# Binder mutations at a site on a Prevotellaceae DUF5689 domain-containing protein

An arginine, set in a helix beside a tyrosine, is the most distinctive residue of this site on a DUF5689 domain-containing protein from Prevotellaceae. Its side chain offers both a charged tip and a hydrocarbon stem. The rest of the site includes further tyrosines, a proline-rich loop and several acidic residues.

Target sequence: MKELKHIIMVLACTLLASCMGADYDAPDLNEPPYGNKQLTETNVLTIEQLKAKYNSAIASNGLEEITEDVQIKGWVTGNDIEGNLYNQFALQDETGAIIISVAQGALYGYLPVGQEVLISLKGLKIGGNANQGQIGGVYTNKRTGELQVGRLNRYVWERHYKLIGSVQPGKIEPTVFDVSKISNGQYMAEHCGKLMTLKNVRLKEADGKAVFAPNDKSAALIASAVNRTLAGISSNKMVVRTSTFADFANQPMPTGSVDITGIFTRYRDTWQILLRSGDDIKPAK

Starting minibinder, 84 residues: MTYKEFAISFRKELRALTKARGMEARIIYSPGSKKFIGILYYEDTAVEINFNNDGTAYVEAFNRDDDLQSSKTVKTAEQVLDLL

Predicted structure:
Amino acid sequence: MKELKHIIMVLACTLLASCMGADYDAPDLNEPPYGNKQLTETNVLTIEQLKAKYNSAIASNGLEEITEDVQIKGWVTGNDIEGNLYNQFALQDETGAIIISVAQGALYGYLPVGQEVLISLKGLKIGGNANQGQIGGVYTNKRTGELQVGRLNRYVWERHYKLIGSVQPGKIEPTVFDVSKISNGQYMAEHCGKLMTLKNVRLKEADGKAVFAPNDKSAALIASAVNRTLAGISSNKMVVRTSTFADFANQPMPTGSVDITGIFTRYRDTWQILLRSGDDIKPAK
Amino acid sequence: MTYKEFAISFRKELRALTKARGMEARIIYSPGSKKFIGILYYEDTAVEINFNNDGTAYVEAFNRDDDLQSSKTVKTAEQVLDLL
Repeated sequence: MKELKHIIMVLACTLLASCMGADYDAPDLNEPPYGNKQLTETNVLTIEQLKAKYNSAIASNGLEEITEDVQIKGWVTGNDIEGNLYNQFALQDETGAIIISVAQGALYGYLPVGQEVLISLKGLKIGGNANQGQIGGVYTNKRTGELQVGRLNRYVWERHYKLIGSVQPGKIEPTVFDVSKISNGQYMAEHCGKLMTLKNVRLKEADGKAVFAPNDKSAALIASAVNRTLAGISSNKMVVRTSTFADFANQPMPTGSVDITGIFTRYRDTWQILLRSGDDIKPAK
Repeated sequence: MTYKEFAISFRKELRALTKARGMEARIIYSPGSKKFIGILYYEDTAVEINFNNDGTAYVEAFNRDDDLQSSKTVKTAEQVLDLL
């Protein structure tokens, strides 16, 4: 292509790594239009401290506006790249994790796994979505008029975040899920939203043909997603949840013992494992 | 033509068209290794562009309040402007 040749001629030596994998007009994560580069770190809470401060709103599935000038920072551990985290990404620091909900597609384009993000929280909403801690905007239930934490408006979001440094894909290692604590309420409250691995399990519905999330009514749909169950674990305690819009929705489930990595969210007292991609599930080691 | 080649050609045409028309538009493309998506911002409208592997793109137009206003399968960059 003529434009590629002109680019190579101008910057050939120093851009070989960027030219090898990048397209023309690929966004530079350190340049506009992404976020608010004027943000500086002030009053930064850990995610654990934030969740403790707003525990009443999270635990009651309420909604609270963050009125203090406080911030969090952490690394992206999961996003919408394969369609299983719709309008959201997971943010994790060394103390905890929380879901950030934004009414915008293609968050993965500037929020890849391993990107550090600073978030200014004043004016944003925090609450529980079936007890999963979430930062977002306001959702109003049209039938009841009740307010719930919803998706943050994309134009508000642009003013509230700053990308910090380069992407470090391995920065957050998955925590091994402790099956002995599967029904422990404190363990669930502390760990929900984290990148975790469930080791050495079998998918109960896997028979060599069954897929993660069929959209042909062969499996029950719950909000356009399918919950798959695990041998030896009650579906009331844990499921593997896959959107019918996920890129891997029609991928056959593995039939042997597997290790399952993903974002371990909660729906009330049930763990919901959200695979970020088809590559998050691997044969057990 | 791969959808990657189609997406690259499409975004070049869209960028050139908006510039030639003097539109104050911001266009973002996510190059992702498995997917191409673009977002066109113009005035109070955001258009999400999802490239298919058949020479088409599925586009969705959102108002400032993030309400879906319209969606359409398009073949050309000019057809994106029909949603504005």

All structures here are computed, and every effect on binding is a prediction drawn from them rather than a measurement.

At the start, binder Tyr41, Ala46, Glu48 and Asp66 surround that arginine, target Arg154. Binder Ser30, Lys35 and Ile37 lie against target Tyr108, while binder Arg26 and Ile28 meet target Pro33. Each variant is made from the best design so far, the current lead, and compared with it. All mutations are in the binder.

## p.Lys34Asn + p.Arg64Phe

Predicted binding is reduced by p.Lys34Asn + p.Arg64Phe. In the binder's loops, Lys34 forms a salt bridge with target Glu82, while Arg64 rests against target Tyr155 and hydrogen-bonds through its backbone to target Asn153. The variant removes both positive charges, but it cannot be placed reliably on the target, and neither mutation can be singled out.

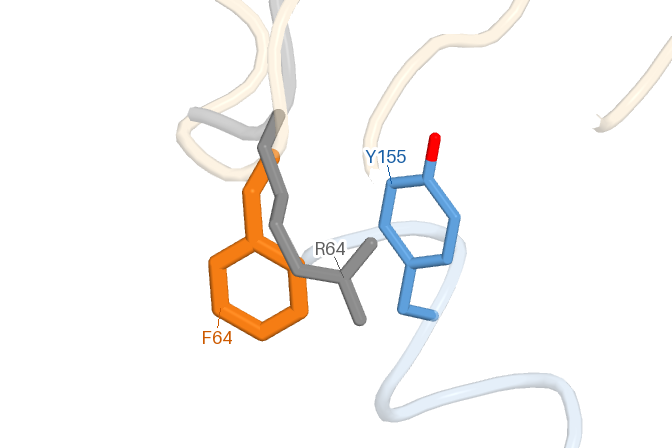
The p.Arg64Phe mutation beside target Tyr155, with the old side chain gray, the new one orange and the target blue. Here and below, any dashes link polar atoms that lie close in one sampled model; a bond that most other predictions lack is treated as absent in the text.

## p.Lys4Ala + p.Lys34His

With p.Lys4Ala + p.Lys34His, predicted binding is essentially unchanged, and the current lead stays. Binder position 4, in the first helix, goes from no steady contact to brushing target Met20. His34 only grazes target Ile81 and Glu82, and the binder shifts, losing the hydrogen bond from its Arg26 to the backbone of target Pro33. The Lys34 salt bridge appears dispensable here.

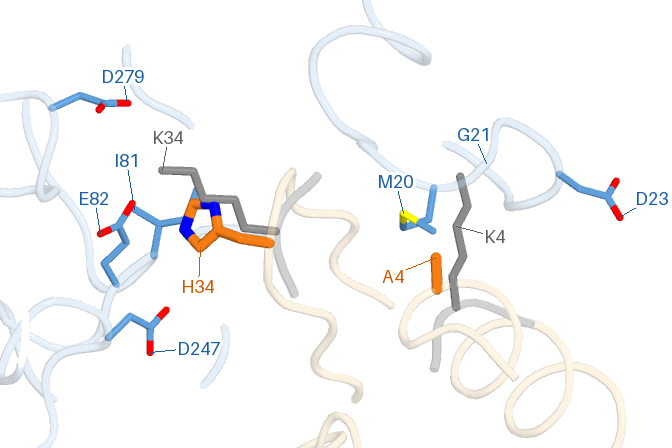
The p.Lys4Ala + p.Lys34His pair, with target residues including Met20, Ile81 and Glu82.

## p.Lys34Leu + p.Glu48Phe

The modelled interaction gets much weaker with p.Lys34Leu + p.Glu48Phe. Binder Glu48, on strand 3, pairs with target Arg154 and accepts a hydrogen bond from the backbone of target Gly105. A phenyl ring can do neither, and no dependable complex emerges. Since the Lys34 bridge can be lost harmlessly, position 48 is the likelier cause.

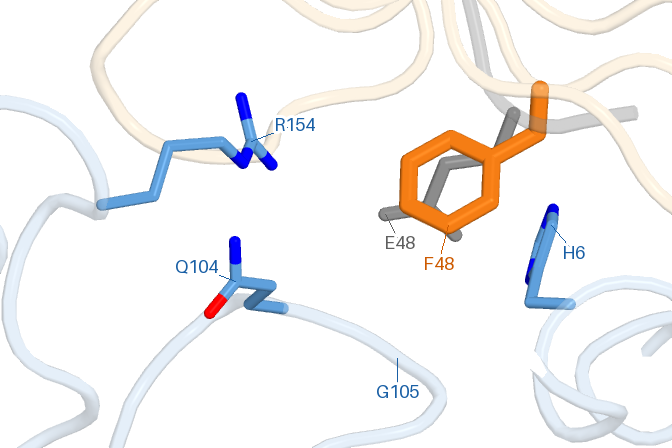
The p.Glu48Phe mutation near target Gln104, Gly105 and Arg154.

## p.Arg64Gly + p.Asp66Leu

The variant p.Arg64Gly + p.Asp66Leu is predicted to bind far worse. Binder Asp66 reaches from a loop to touch target Ala103, hydrogen-bond to Asn153 and form a salt bridge with Arg154. Leucine lacks this polar chemistry, while glycine at 64 removes the side chain lying on target Tyr155 and may loosen the loop. The new contacts are uncertain.

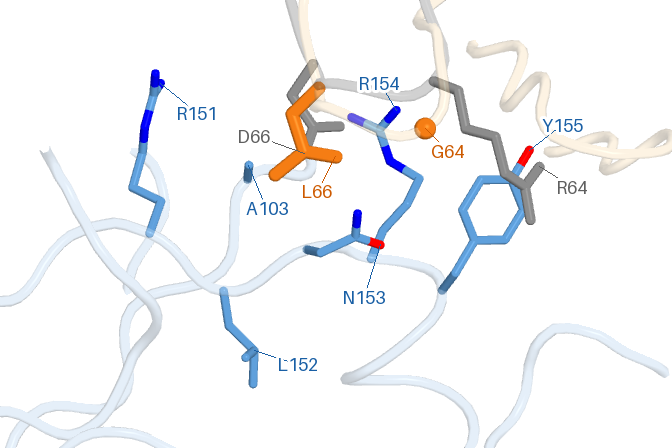
The p.Arg64Gly + p.Asp66Leu pair, with target Ala103, Asn153, Arg154 and Tyr155.

## p.Ser30Leu

On its own, p.Ser30Leu greatly reduces predicted binding. Binder Ser30, on strand 1, fits against target Tyr108 and Gly109 and hydrogen-bonds to the glycine's backbone. Leucine gives up the hydroxyl and may be too bulky for the space available in this design, although the variant yields no trustworthy arrangement in which to check this.

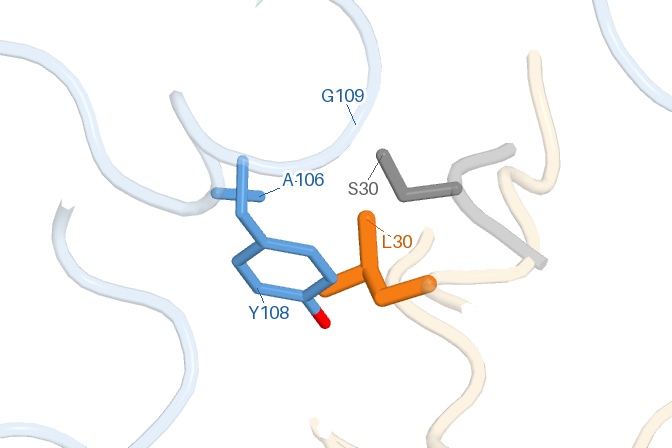
The p.Ser30Leu variant laid onto the current lead's pose, beside target Ala106, Tyr108 and Gly109.

## p.Ala16Glu + p.Asp66Gly

Combining p.Ala16Glu + p.Asp66Gly makes the modelled interaction far weaker. Binder Ala16, in the first helix, has no lasting target contact, whereas glycine at 66 deletes the carboxylate that engages target Asn153 and Arg154. The binder's placement becomes unclear. Loss of Asp66 is again the plausible cause, though the added charge at 16 may contribute.

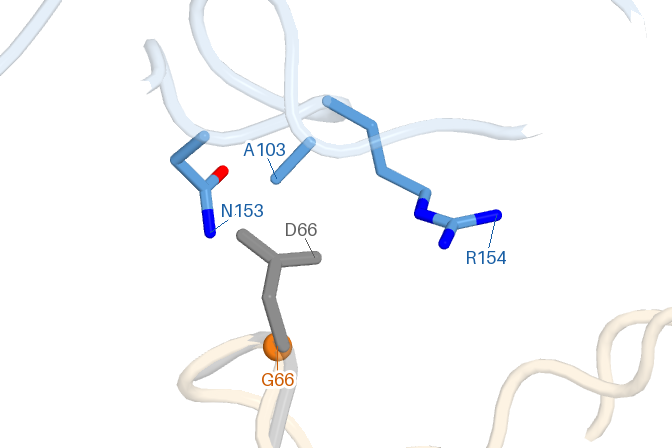
The p.Asp66Gly mutation overlaid on the current lead's pose, with target Ala103, Asn153 and Arg154.

## p.Asn53Arg

Predicted binding is sharply reduced by p.Asn53Arg. Binder Asn53 occupies a loop with no consistent target contact, and the variant has no well-defined position on the target. The contacts do not explain this result.

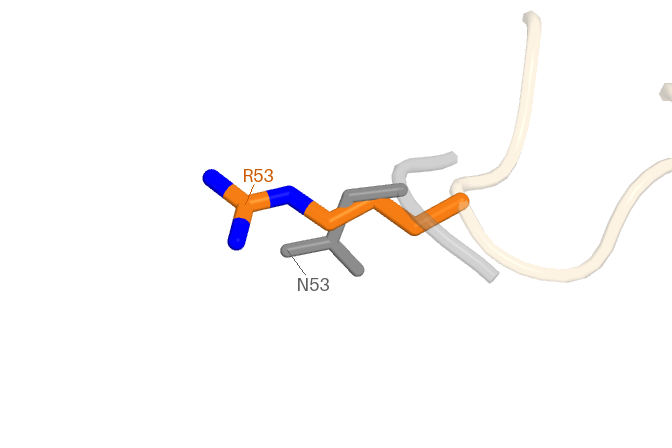
The p.Asn53Arg mutation, with no target residue close enough to be drawn.

## p.Arg11Leu + p.Asn53Arg

The variant p.Arg11Leu + p.Asn53Arg is predicted to bind better and becomes the current lead. Binder Arg11, in the first helix, only skims target Tyr24 and Asp25, and neither new residue makes a steady contact. The binder moves, so that its Glu48 packs against target Gly105 and its Arg26 stops packing against target Pro33. Because p.Asn53Arg alone is unfavorable, the difference lies with Leu11, perhaps through an indirect effect on how the binder sits.

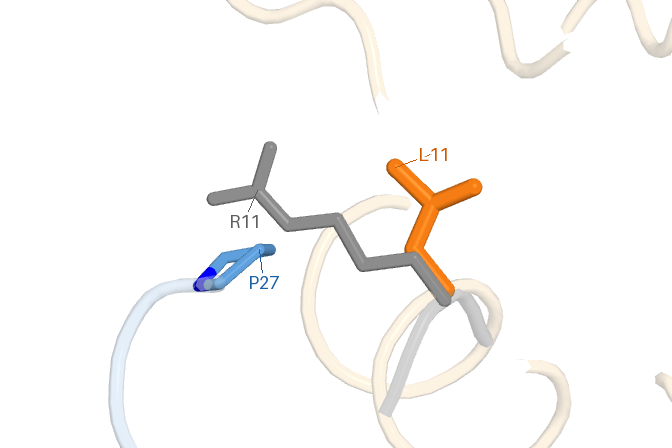
The p.Arg11Leu mutation near target Pro27, with the old binder laid onto the new pose.

## p.Ile37Ser + p.Arg64Gln

Predicted binding is improved by p.Ile37Ser + p.Arg64Gln, and both mutations are carried forward. On binder strand 2, position 37 trades packing against target Ala106 for a hydrogen bond to Tyr108. Binder Gln64 keeps the backbone hydrogen bond to target Asn153 but leaves Tyr155. As the complex adjusts, binder Tyr41 gains a hydrogen bond to target Gln104, and Glu48 loses its recently added packing. A small polar residue seems to suit the tyrosine's hydroxyl, but neither mutation is tested alone.

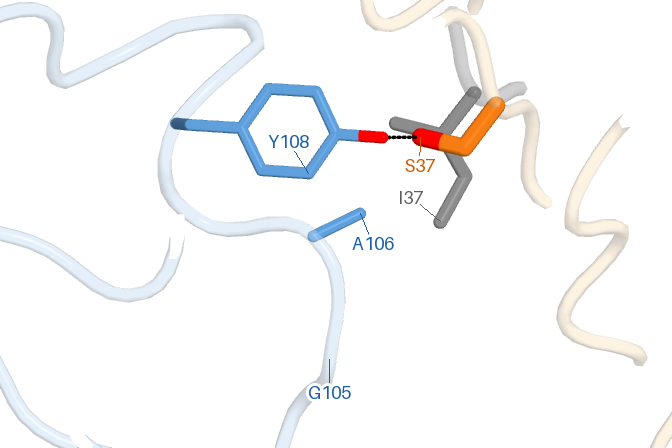
The p.Ile37Ser mutation beside target Gly105, Ala106 and Tyr108.

## p.Asp65Gln

With p.Asp65Gln, the modelled interaction gets weaker. Either residue at this binder loop position makes only glancing contact with target Asn153, and binder Gln64 even gains packing against target Tyr155. The contacts offer no clear reason, although a negative charge may be useful in a loop that faces target Arg154.

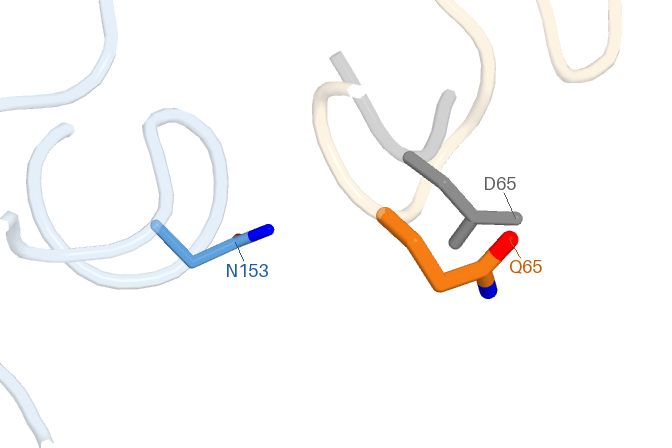
The p.Asp65Gln mutation next to target Asn153.

## p.Ala46Leu + p.Asp66Ala

A large reduction in predicted binding follows p.Ala46Leu + p.Asp66Ala. Binder Ala46, on strand 3, lies against target Arg154, so leucine may crowd the arginine just as alanine at 66 removes one of its acidic partners. No reliable complex is available to separate these effects, but different replacements of Asp66 keep accompanying large losses.

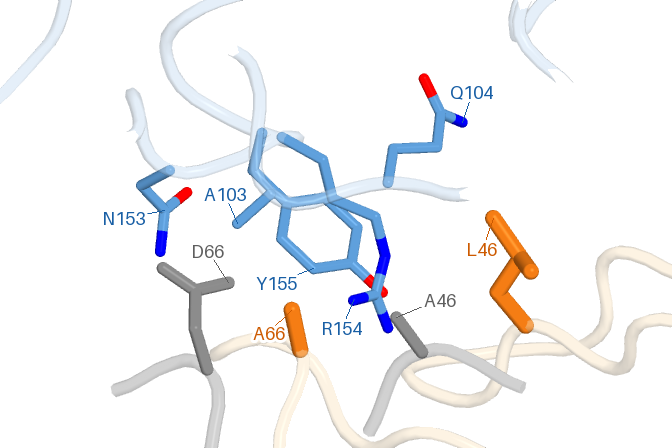
The p.Ala46Leu + p.Asp66Ala pair, with target Ala103, Gln104, Asn153, Arg154 and Tyr155.

## p.Pro31Asp + p.Lys35Asp

The binder carrying p.Pro31Asp + p.Lys35Asp is predicted to bind much worse. In the current lead, Pro31 on strand 1 touches target Leu29. The loop residue Lys35 lies along target Tyr108, hydrogen-bonds to the Ile81 backbone and pairs with Asp247. The variant's geometry is unresolved, but a short acidic side chain at 35 would probably repel that aspartate.

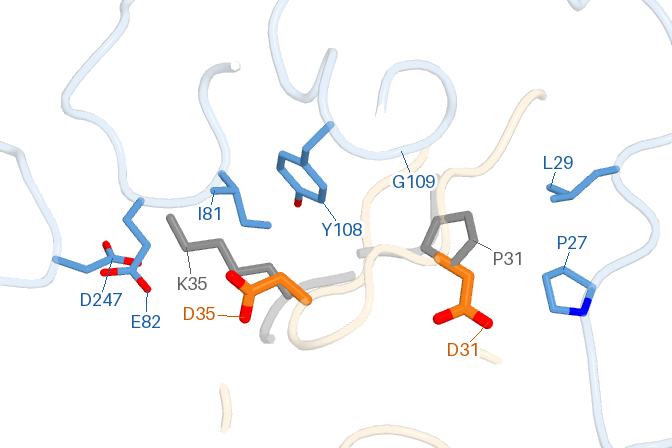
The p.Pro31Asp + p.Lys35Asp variant laid onto the current lead's pose, near target Leu29, Ile81, Tyr108 and Asp247.

## p.Lys12His + p.Arg26Ser

Introducing p.Lys12His + p.Arg26Ser reduces predicted binding. In the binder's first helix, position 12 exchanges a faint contact with target Tyr24 for packing against Leu29. On strand 1, Ser26 retains neither the arginine's contact with target Pro33 nor its salt bridge to Glu158, and the binder shifts. Those losses may outweigh whatever the histidine adds.

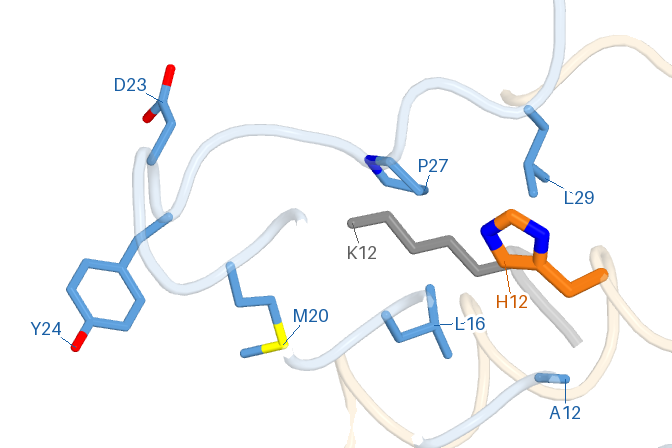
The p.Lys12His mutation, with target residues including Tyr24, Pro27 and Leu29.

## p.Ser30Leu

Made in the current lead, p.Ser30Leu renders the modelled interaction far stronger and is carried forward. By now binder Ser30 has no hydrogen bond to the target and only brushes Ala106, Tyr108 and Gly109. Leucine packs against target Gly109, whose lack of a side chain lets a nonpolar group approach closely. Elsewhere, binder Asp66 gains a hydrogen bond to the backbone of target Arg154, while binder Tyr29 loses its backbone hydrogen bond to target Tyr34.

The same mutation is strongly unfavorable in the starting design, where it replaces a well-engaged serine. The intervening shifts, or the smaller residue at binder position 37, may have opened a space for leucine to fill.

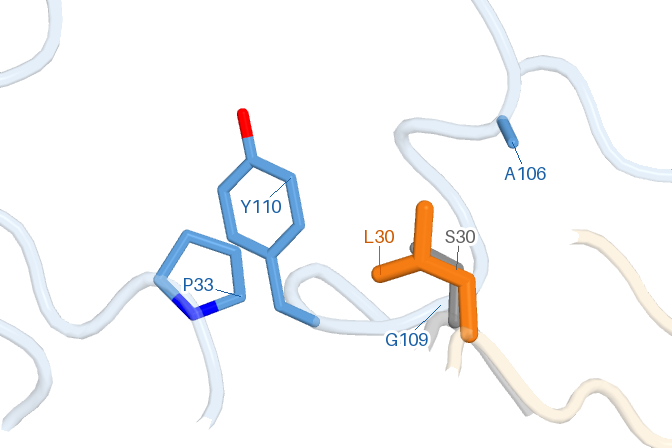
The p.Ser30Leu mutation among target Pro33, Ala106, Gly109 and Tyr110.

## p.Ile27His + p.Ser37His

Predicted binding is greatly reduced with p.Ile27His + p.Ser37His. Binder Ile27, on strand 1, rests on target Leu29 and makes a backbone hydrogen bond to Asn30, and histidine keeps neither contact. His37 meets target Gly105 and Ala106 instead of hydrogen-bonding to Tyr108. In the displaced binder, Leu30 gains contact with target Ala106, but Lys34 loses a salt bridge to target Asp279 and Lys35 its packing against target Ile81. Either histidine could be responsible.

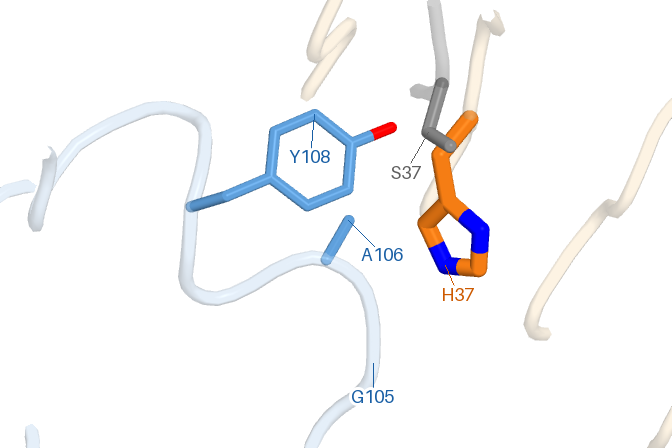
The p.Ser37His mutation beside target Gly105, Ala106 and Tyr108.

## p.Lys35Ala + p.Phe62Tyr

The pair p.Lys35Ala + p.Phe62Tyr leaves the modelled interaction much weaker. Binder Ala35 scarcely reaches target Tyr108 and loses the lysine's bonds to Ile81 and Asp247, and the binder changes position. Residue 62, on strand 4, only grazes target Arg154 with either ring, so shortening the lysine is the more probable explanation.

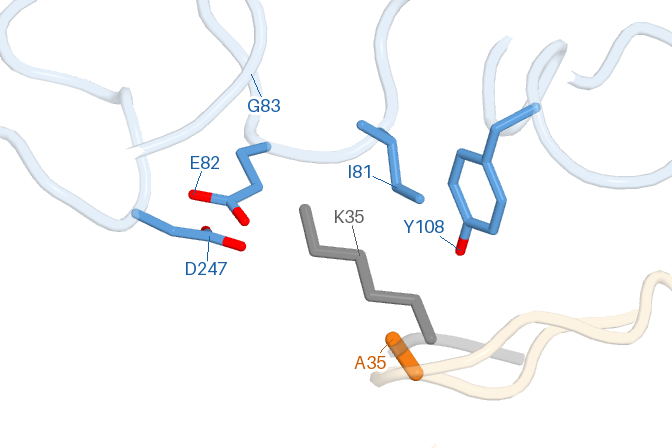
The p.Lys35Ala mutation, with target Ile81, Glu82, Gly83, Tyr108 and Asp247.

## p.Glu48Tyr

The p.Glu48Tyr variant is predicted to bind far worse. Tyrosine packs against target Gln104 and Gly105 and hydrogen-bonds to the former, but forfeits the Arg154 salt bridge and the Gly105 backbone bond. The binder resettles: Asn50 replaces Ser37 as hydrogen-bond partner to target Tyr108, and Leu30 reaches target Tyr110, while Ile28 and Lys34 lose their contacts with target Pro33 and Glu82, respectively. The new contacts apparently cannot substitute for the carboxylate.

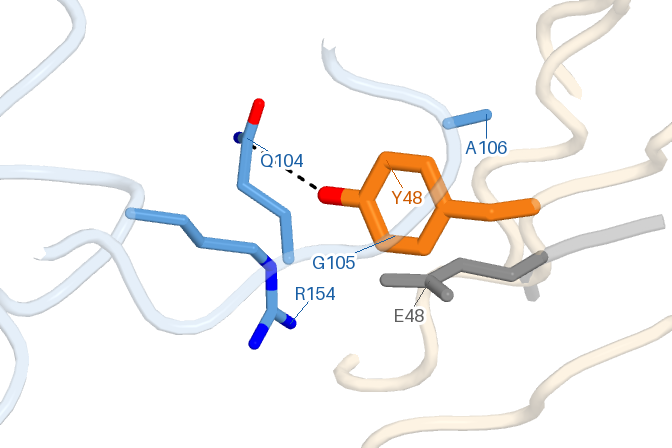
The p.Glu48Tyr mutation near target Gln104, Gly105, Ala106 and Arg154.

## p.Arg11Leu + p.Ser30Leu + p.Ile37Ser + p.Asn53Arg + p.Arg64Gln

The best design overall carries these five mutations. It is predicted to bind far better than the start, and its interface is modelled with confidence.

Final sequence: MTYKEFAISFLKELRALTKARGMEARIIYLPGSKKFSGILYYEDTAVEINFNRDGTAYVEAFNQDDDLQSSKTVKTAEQVLDLL

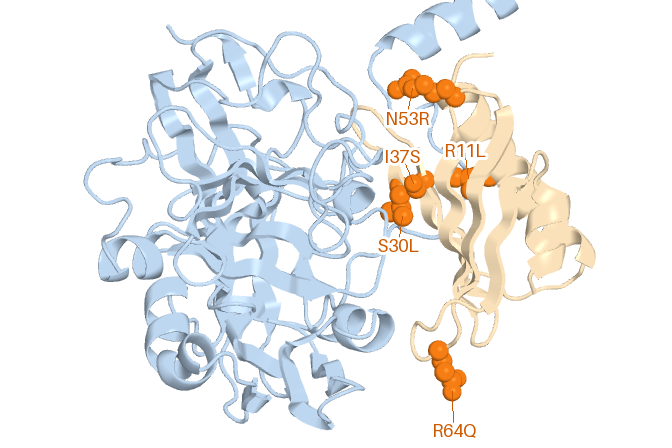
The final complex, with the target pale blue, the binder pale orange and side chains that differ from the start as orange spheres.

The predictions favor acidic side chains at binder positions 48 and 66 around target Arg154, with Tyr41 and the small Ala46 packed alongside. They also favor a long, positive residue at 35 that spans target Tyr108 to reach Ile81 and Asp247. Of these positions, only 48 is tested by a single mutation, and Tyr41 is never varied.

Near target Tyr108 and Gly109, the preferred combination is a small hydrogen-bonding residue at binder position 37 and leucine at 30, the latter apparently only where there is room. Along the target's proline-rich loop, binder Leu11 and Ile27 cover Leu29, and binder Ile28 covers Pro32 and Pro33, while binder Arg26 pairs with target Glu158. Positions 4, 34 and 64 appear to tolerate some substitutions.

The models argue against aromatic residues at 48, removal of the charge at 26, 35, 65 or 66, and histidines together at 27 and 37. They also caution against judging a mutation in only one background, since its predicted effect can reverse when other residues change.